Mutations in a nanobody against a beta-1,3-N-acetylglucosaminyltransferase family protein

The starting design is a 126-residue nanobody that sits against the strands and neighbouring loops of its target, a beta-1,3-N-acetylglucosaminyltransferase family protein from the IRL clade. All structures and outcomes here are computed, and none comes from a binding experiment.

Target sequence: MSDPTTKILTLVFFLVLVSQGYSECSLSDLHVTQHPTGIEINQNPEFLVIISNNCPCAQKNVKLECLNFQTVEPIDPSILSVSGDVCIVKGGQPIASGDVSVTFKYAWPHTFPLNPISSDSVC

Starting nanobody: EVQLQASGGGLVQAGGSLRLSCAASGRTFNLIAMAWFRQAPGKEREFVTAIILIDGSTSYTDSVKGRFTISRDNAKNTVYLEMNSLKPEDTAVYYCATNNILYGLDVAKESSYDYWGQGTQVTVSS

In silico complex, binder last:
């Protein structure tokens, strides 16, 4: 006899796949928050950005809206790189499920939206 | 610089519990995250859990979810790892790690952490 909790979790994963056709996760499962750190870098306020993935599946090839992104505080390109109008998270490598997967800091006179614009589910 | 002191390890029977602590001292002002890694005999060191110090958000490796809990006491510059329902496969040296780098952090990646404690042994007997 299979465990009812296991059957329910399996059904949830299956229903996510069916409801979206070919994607197990939604972009709304990626959450980007920004926190002022209270520090200035070259007279620019610094912000800590936290990226989380609320989907039970990992997501890869995560791209953020990144138009005109600038920072006086460099970011490791393997964490975030700018490619035209988009920023690529972790070089496209998977972001695991959890309240935090990747974080980085930037410093600029104002925040940027940094909204997720695309990803691929890894189930 | 930053110094980390991990403590609280020991010998415990399967199903038991332990609480590890990691105290940070030195230049702790801008630490971003604190993490626990573990290394079993003959294996590579692996990620266990991390906490982001500014907002308390956490990450856990799958094998410890529901059994381990990381928490912080920012006033004491200390993080704790409550380990419950311990299994023999949890036997390892547990290392705490942290960073204050400027370039970003993959919380599960060992190379993202600049400062490491000496480790504390956890042994779970069957």

Numbering runs sequentially along each chain and follows no antibody scheme. In CDR1, I32 rests against target L48 and K105. In CDR2, I52 meets target I50 and V100, I54 meets target H35 and L48, and D55 also lies against target H35. In CDR3, the backbones of Y103, L105 and V107 hydrogen-bond to those of target D76, T103 and S101, respectively, while D106 forms a salt bridge with target K90. Each mutant is built from and compared with the best design so far, called the template. Mutations always refer to the nanobody.

1. I32D is predicted to be very helpful. The CDR1 isoleucine offers only nonpolar contact to target L48 and K105. Aspartate gives up the leucine contact and forms a salt bridge with the lysine, which suggests that complementing this positive charge is worth more than the lost packing. The mutant becomes the template.

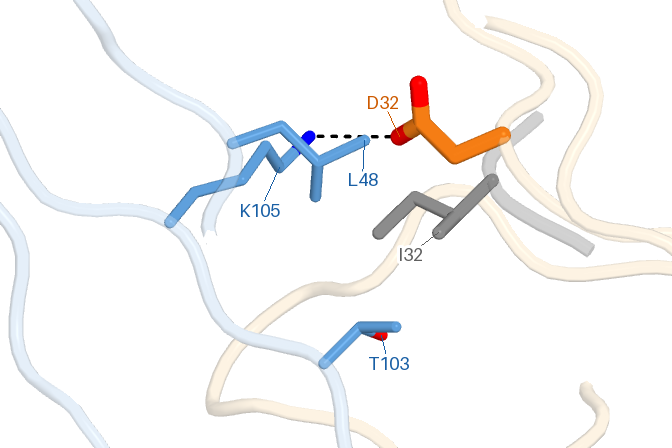
I32D beside target L48, T103 and K105, with the old side chain in gray, the new one in orange and target residues in blue. Here and below, any dashes link polar atoms that lie close in one sampled model; the text follows the consensus of the predictions, so the two can differ.

2. S57K, in CDR2, is predicted to be harmful. Serine touches target V100, and the longer lysine reaches target I50 as well. However, nanobody I52 loses contact with target T103, and nanobody T58 loses its backbone hydrogen bond to target V100. In this setting, the losses appear to outweigh the added reach, and the template stays.

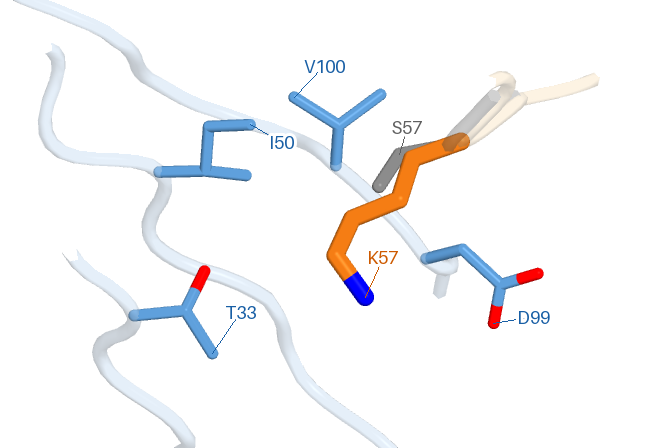
S57K with target T33, I50, D99 and V100.

3. For G104M, the prediction is a very harmful change. This CDR3 glycine only grazes target I79, T103 and F104, and with methionine the complex cannot be modelled reliably. Glycine lies between two residues that pair with the target backbone, so a side chain may crowd the site or restrict a bend the loop needs.

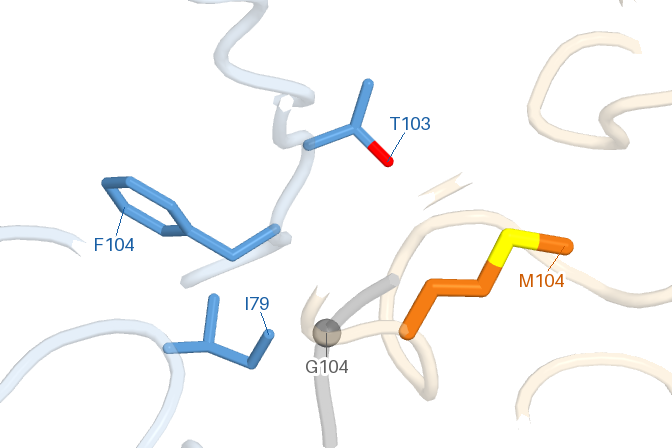
G104M laid onto the template's pose, with target I79, T103 and F104.

4. The CDR3 combination I101V/Y103H/G104L is predicted to be very harmful and leaves the nanobody's placement uncertain. In the template, I101 lies against target L48, T103, F104 and K105, and Y103 against target P74 and D76. Both side chains shrink while the glycine gains bulk. Losing glycine could be enough, as in mutant 3, but the effects cannot be separated.

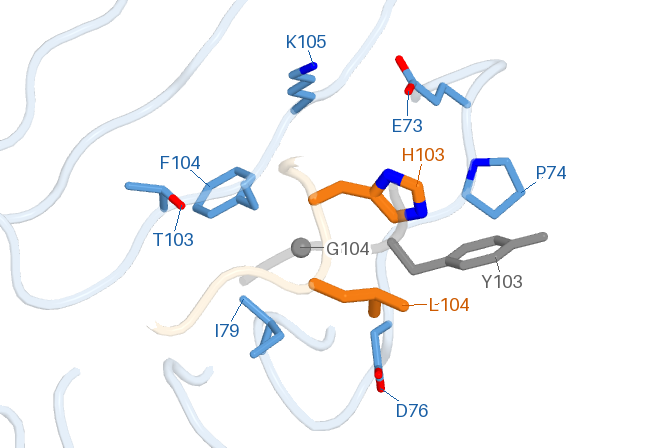
Y103H and G104L near target P74, D76, I79 and F104.

5. D32L/S57R/I101M is predicted to do great harm. Leucine still touches target K105 but cannot form the salt bridge, and M101 keeps only target K105 among the isoleucine's partners. R57 hydrogen-bonds to target T33 and S52 and meets target I50. Elsewhere, nanobody I54 and Y103 lose target L48 and P74, respectively. The missing charge pair probably contributes, and the new hydrogen bonds do not rescue the mutant.

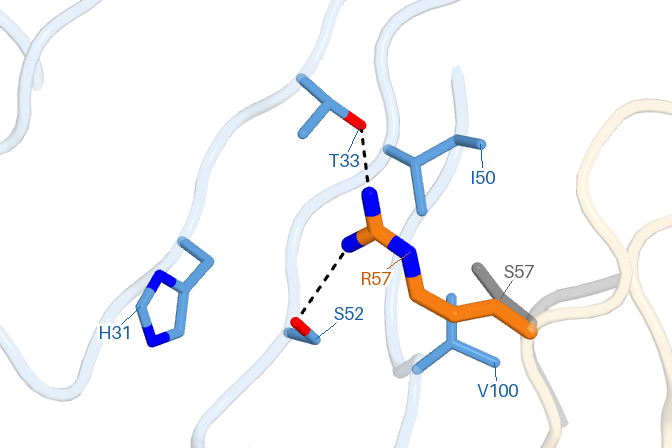
S57R among target T33, I50, S52 and V100.

6. S57K/L102F/L105M is predicted to be helpful. K57 now lies along target T33, I50, D99 and V100, although nanobody I52 again loses target T103. In CDR3, M105 keeps the backbone hydrogen bond to target T103 and adds packing against it, while position 102 has no lasting target contact as either leucine or phenylalanine. Since S57K alone is unfavorable, the gain seems to depend on one or both CDR3 mutations, perhaps through methionine covering the threonine. All three carry forward into the new template.

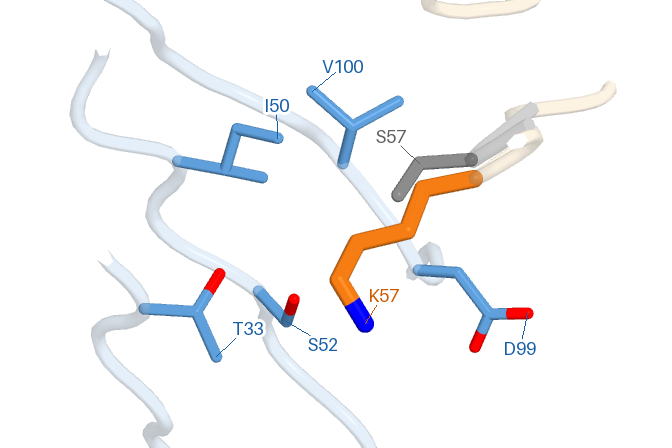
S57K with target T33, I50, S52, D99 and V100.

7. D32E/Y103F/G104N is predicted to be very harmful, and no dependable binding arrangement emerges. Glutamate keeps the charge that faces target K105 but lengthens its reach, and phenylalanine keeps the ring beside target P74 but drops the hydroxyl. These modest changes accompany another replacement of G104, so the result says little about either alone.

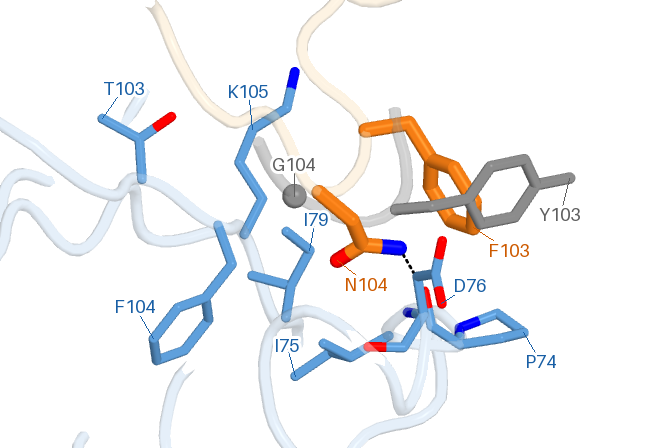
G104N and Y103F near target P74, D76, I79 and F104.

8. On its own, S59E is predicted to be very harmful. The CDR2 serine hydrogen-bonds to the backbone of target V100. Glutamate still touches that valine but bonds to the backbone of target D99 instead. Nanobody T58 loses its own backbone bond to target D99, and K57 loses target T33 and I50. The longer side chain probably displaces this closely fitted stretch, and its charge may be unwelcome near the aspartate.

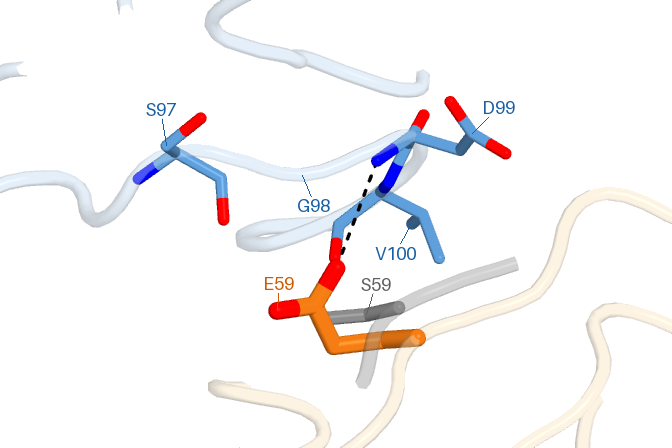
S59E beside target S97, G98, D99 and V100.

9. A very harmful effect is predicted for T58L. The CDR2 threonine pairs its backbone with target D99 and V100, whereas the leucine mutant has no reliable placement. Leucine has the same backbone groups, so the cause is probably indirect. Threonine's beta-branched side chain favors an extended chain and may hold those groups in position.

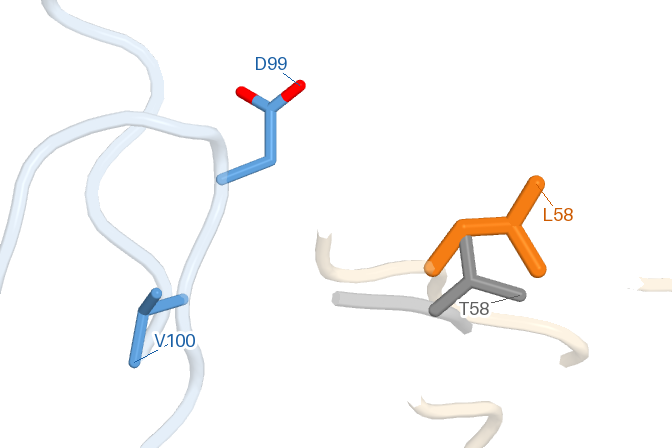
T58L next to target D99 and V100.

10. D32W is predicted to be very harmful. A bulky, neutral ring replaces the carboxylate that pairs with target K105, and the model no longer settles on a trustworthy complex. Together with the isoleucine and leucine results, this suggests that hydrophobic surface is a poor substitute for the charge pair.

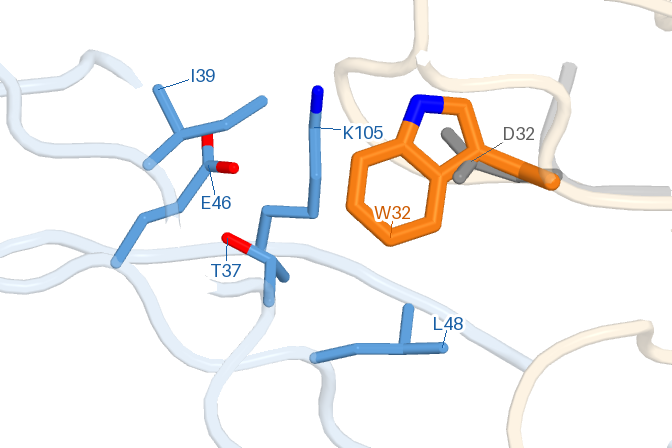
D32W among target T37, I39, E46, L48 and K105.

11. T58N/N100D/I101L is also predicted to do great harm. N58 keeps the backbone bond to target D99 but loses the one to target V100. In CDR3, N100 hydrogen-bonds to target K105, and D100 does so through a backbone bond without gaining a salt bridge. L101 touches target K105 in place of target T103. Weaker CDR2 pairing is one plausible cause, though no mutation is isolated.

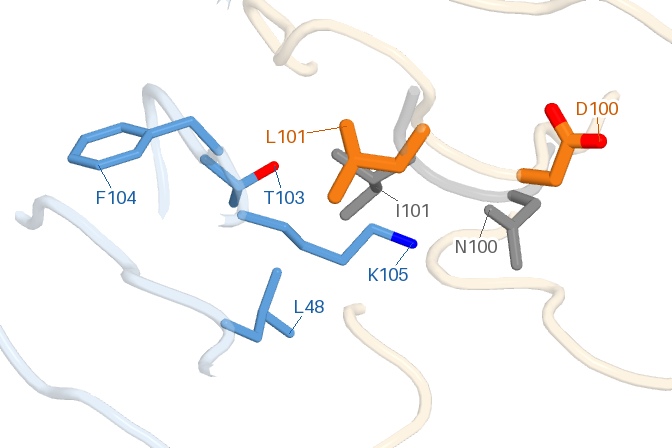
I101L and N100D with target L48, T103, F104 and K105.

12. The prediction for I54L/Y103Q/V107K is very harmful, with the bound position unresolved. Leucine reshapes the side chain against target H35, and glutamine removes the ring beside target P74 and D76. Lysine puts a long, charged chain where valine fits against target V100 and S101. Any of these could disturb the fit.

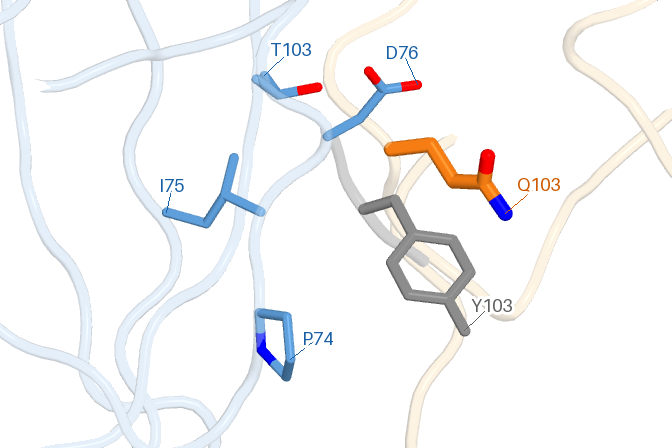
Y103Q near target P74, I75, D76 and T103.

13. I52L/I101H/Y103E is predicted to be very harmful. L52 keeps target I50 and V100 and adds target T103, but H101 leaves that threonine and only brushes target K105. E103 retains the backbone bond to target D76, yet loses the ring's packing and brings a negative charge close to that aspartate. Nanobody K57 also loses target T33. Repulsion and lost packing are likely contributors.

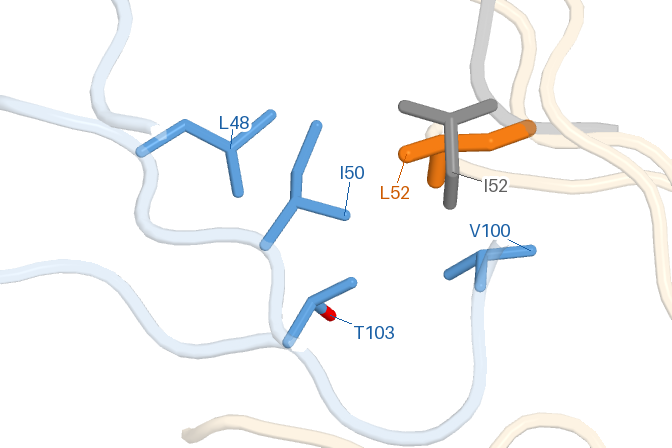
I52L with target L48, I50, V100 and T103.

14. With I54L/T58K/G104H, the predicted effect is very harmful and the docking is unreliable. The mutations alter the contact with target H35, the residue paired with target D99 and V100, and the glycine near target F104. Other single replacements of T58 and G104 already carry large penalties, so I54L cannot be judged here.

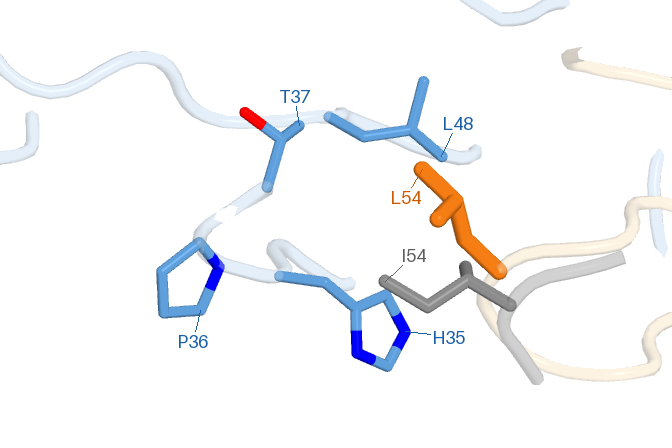
I54L laid onto the template's pose, with target H35, P36, T37 and L48.

15. T58K alone is predicted to be harmful, though less severely. The backbone hydrogen bonds to target D99 and V100 give way to glancing contact, and lysine gains no salt bridge with the aspartate. Like leucine and asparagine, it lacks beta branching, which fits the idea that threonine supports the pairing.

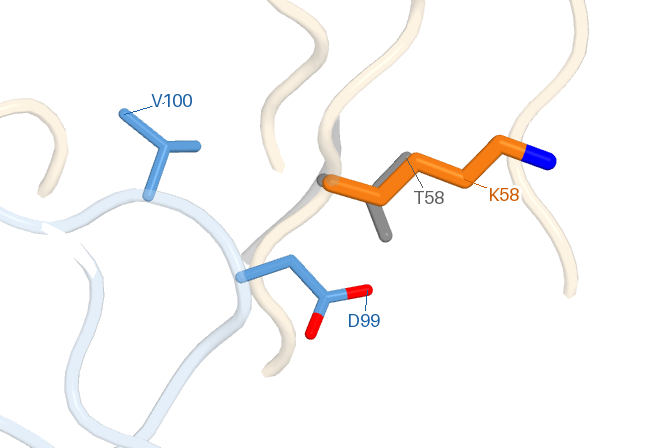
T58K beside target D99 and V100.

16. G104V is predicted to be very harmful. Valine is much shorter than methionine, yet it too yields no credible complex when it replaces the glycine near target I79, T103 and F104. The slight contact made by glycine apparently does not signal room to fill.

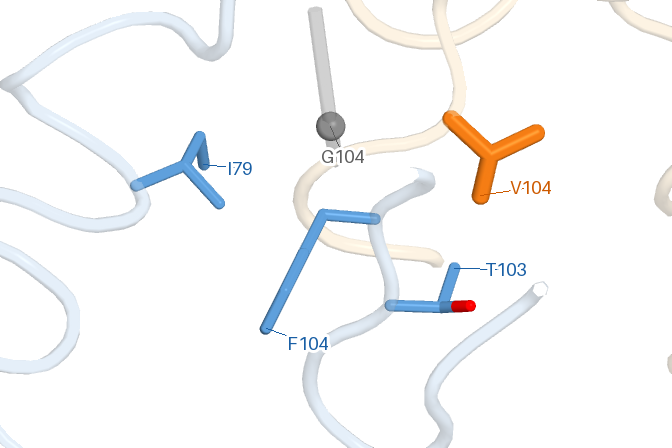
G104V laid onto the template's pose, with target I79, T103 and F104.

17. Great harm is predicted for I54H/S59W/I101Q, whose position on the target remains uncertain. More polar residues replace the isoleucines against target H35 and T103, and tryptophan replaces the small serine bonded to target V100. Crowding at position 59 would agree with mutant 8, but lost nonpolar contact may matter too.

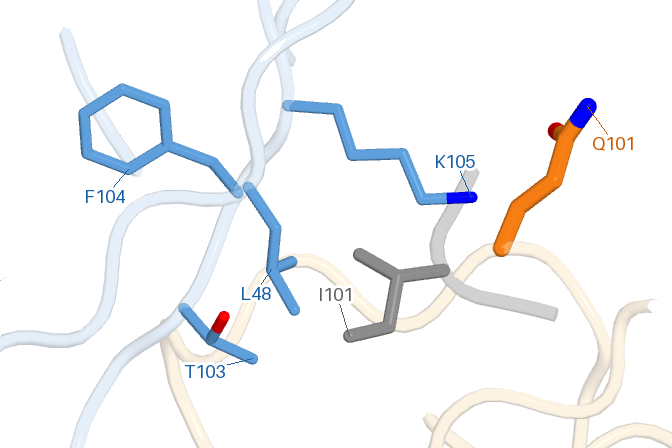
I101Q laid onto the template's pose, with target L48, T103, F104 and K105.

18. D55S/S59R/Y103W is predicted to be very harmful. S55 still touches target H35 but loses the aspartate's hydrogen bond to it. R59 stays against target V100 while its hydrogen bond moves to the backbone of target S97. W103 keeps its contacts with target D76 but loses target P74. Nanobody I52 regains target T103 as M105 loses its packing there. The penalty may be spread across these changes.

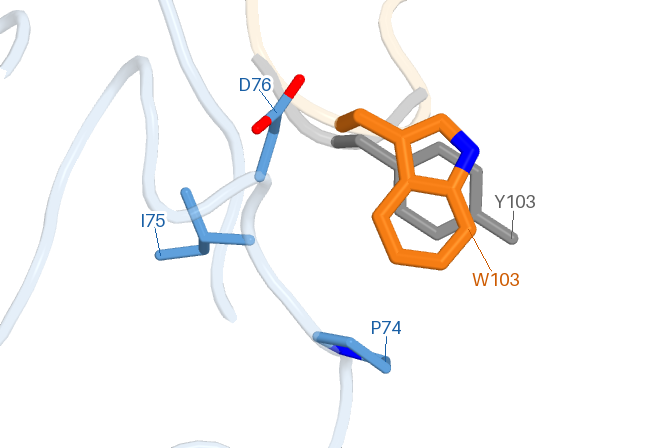
Y103W beside target P74, I75 and D76.

The best design overall is mutant 6, which carries I32D/S57K/L102F/L105M and is predicted to bind far better than the start, with a confidently modelled interface.

Final nanobody: EVQLQASGGGLVQAGGSLRLSCAASGRTFNLDAMAWFRQAPGKEREFVTAIILIDGKTSYTDSVKGRFTISRDNAKNTVYLEMNSLKPEDTAVYYCATNNIFYGMDVAKESSYDYWGQGTQVTVSS

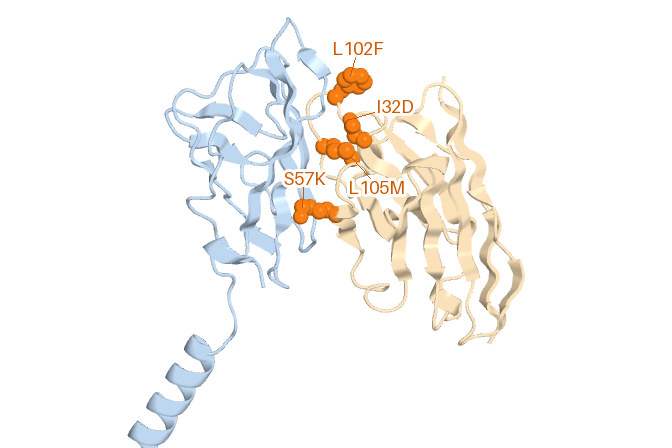
The whole final complex, with the target in pale blue, the nanobody in pale orange and the side chains that differ from the start as orange spheres.

For this target, the predictions favor a short acidic side chain at nanobody position 32, paired with target K105, and backbone pairing from both CDR2 and CDR3. Single mutants support keeping beta-branched T58 and small, polar S59 against target D99 and V100, and glycine at position 104. K57 is favored only in combination with F102 and M105.

The remaining positions rest on weaker evidence, because they change only in groups or not at all. The preferred model has nonpolar I52, I54, I101 and V107 against target I50, H35, T103 and V100, respectively, and the Y103 ring against target P74. D55 and N100 hydrogen-bond to target H35 and K105, and D106 pairs with target K90. The predictions argue against hydrophobic residues at position 32, long side chains at 59, replacing T58 or G104, and, more tentatively, negative charge beside target D76.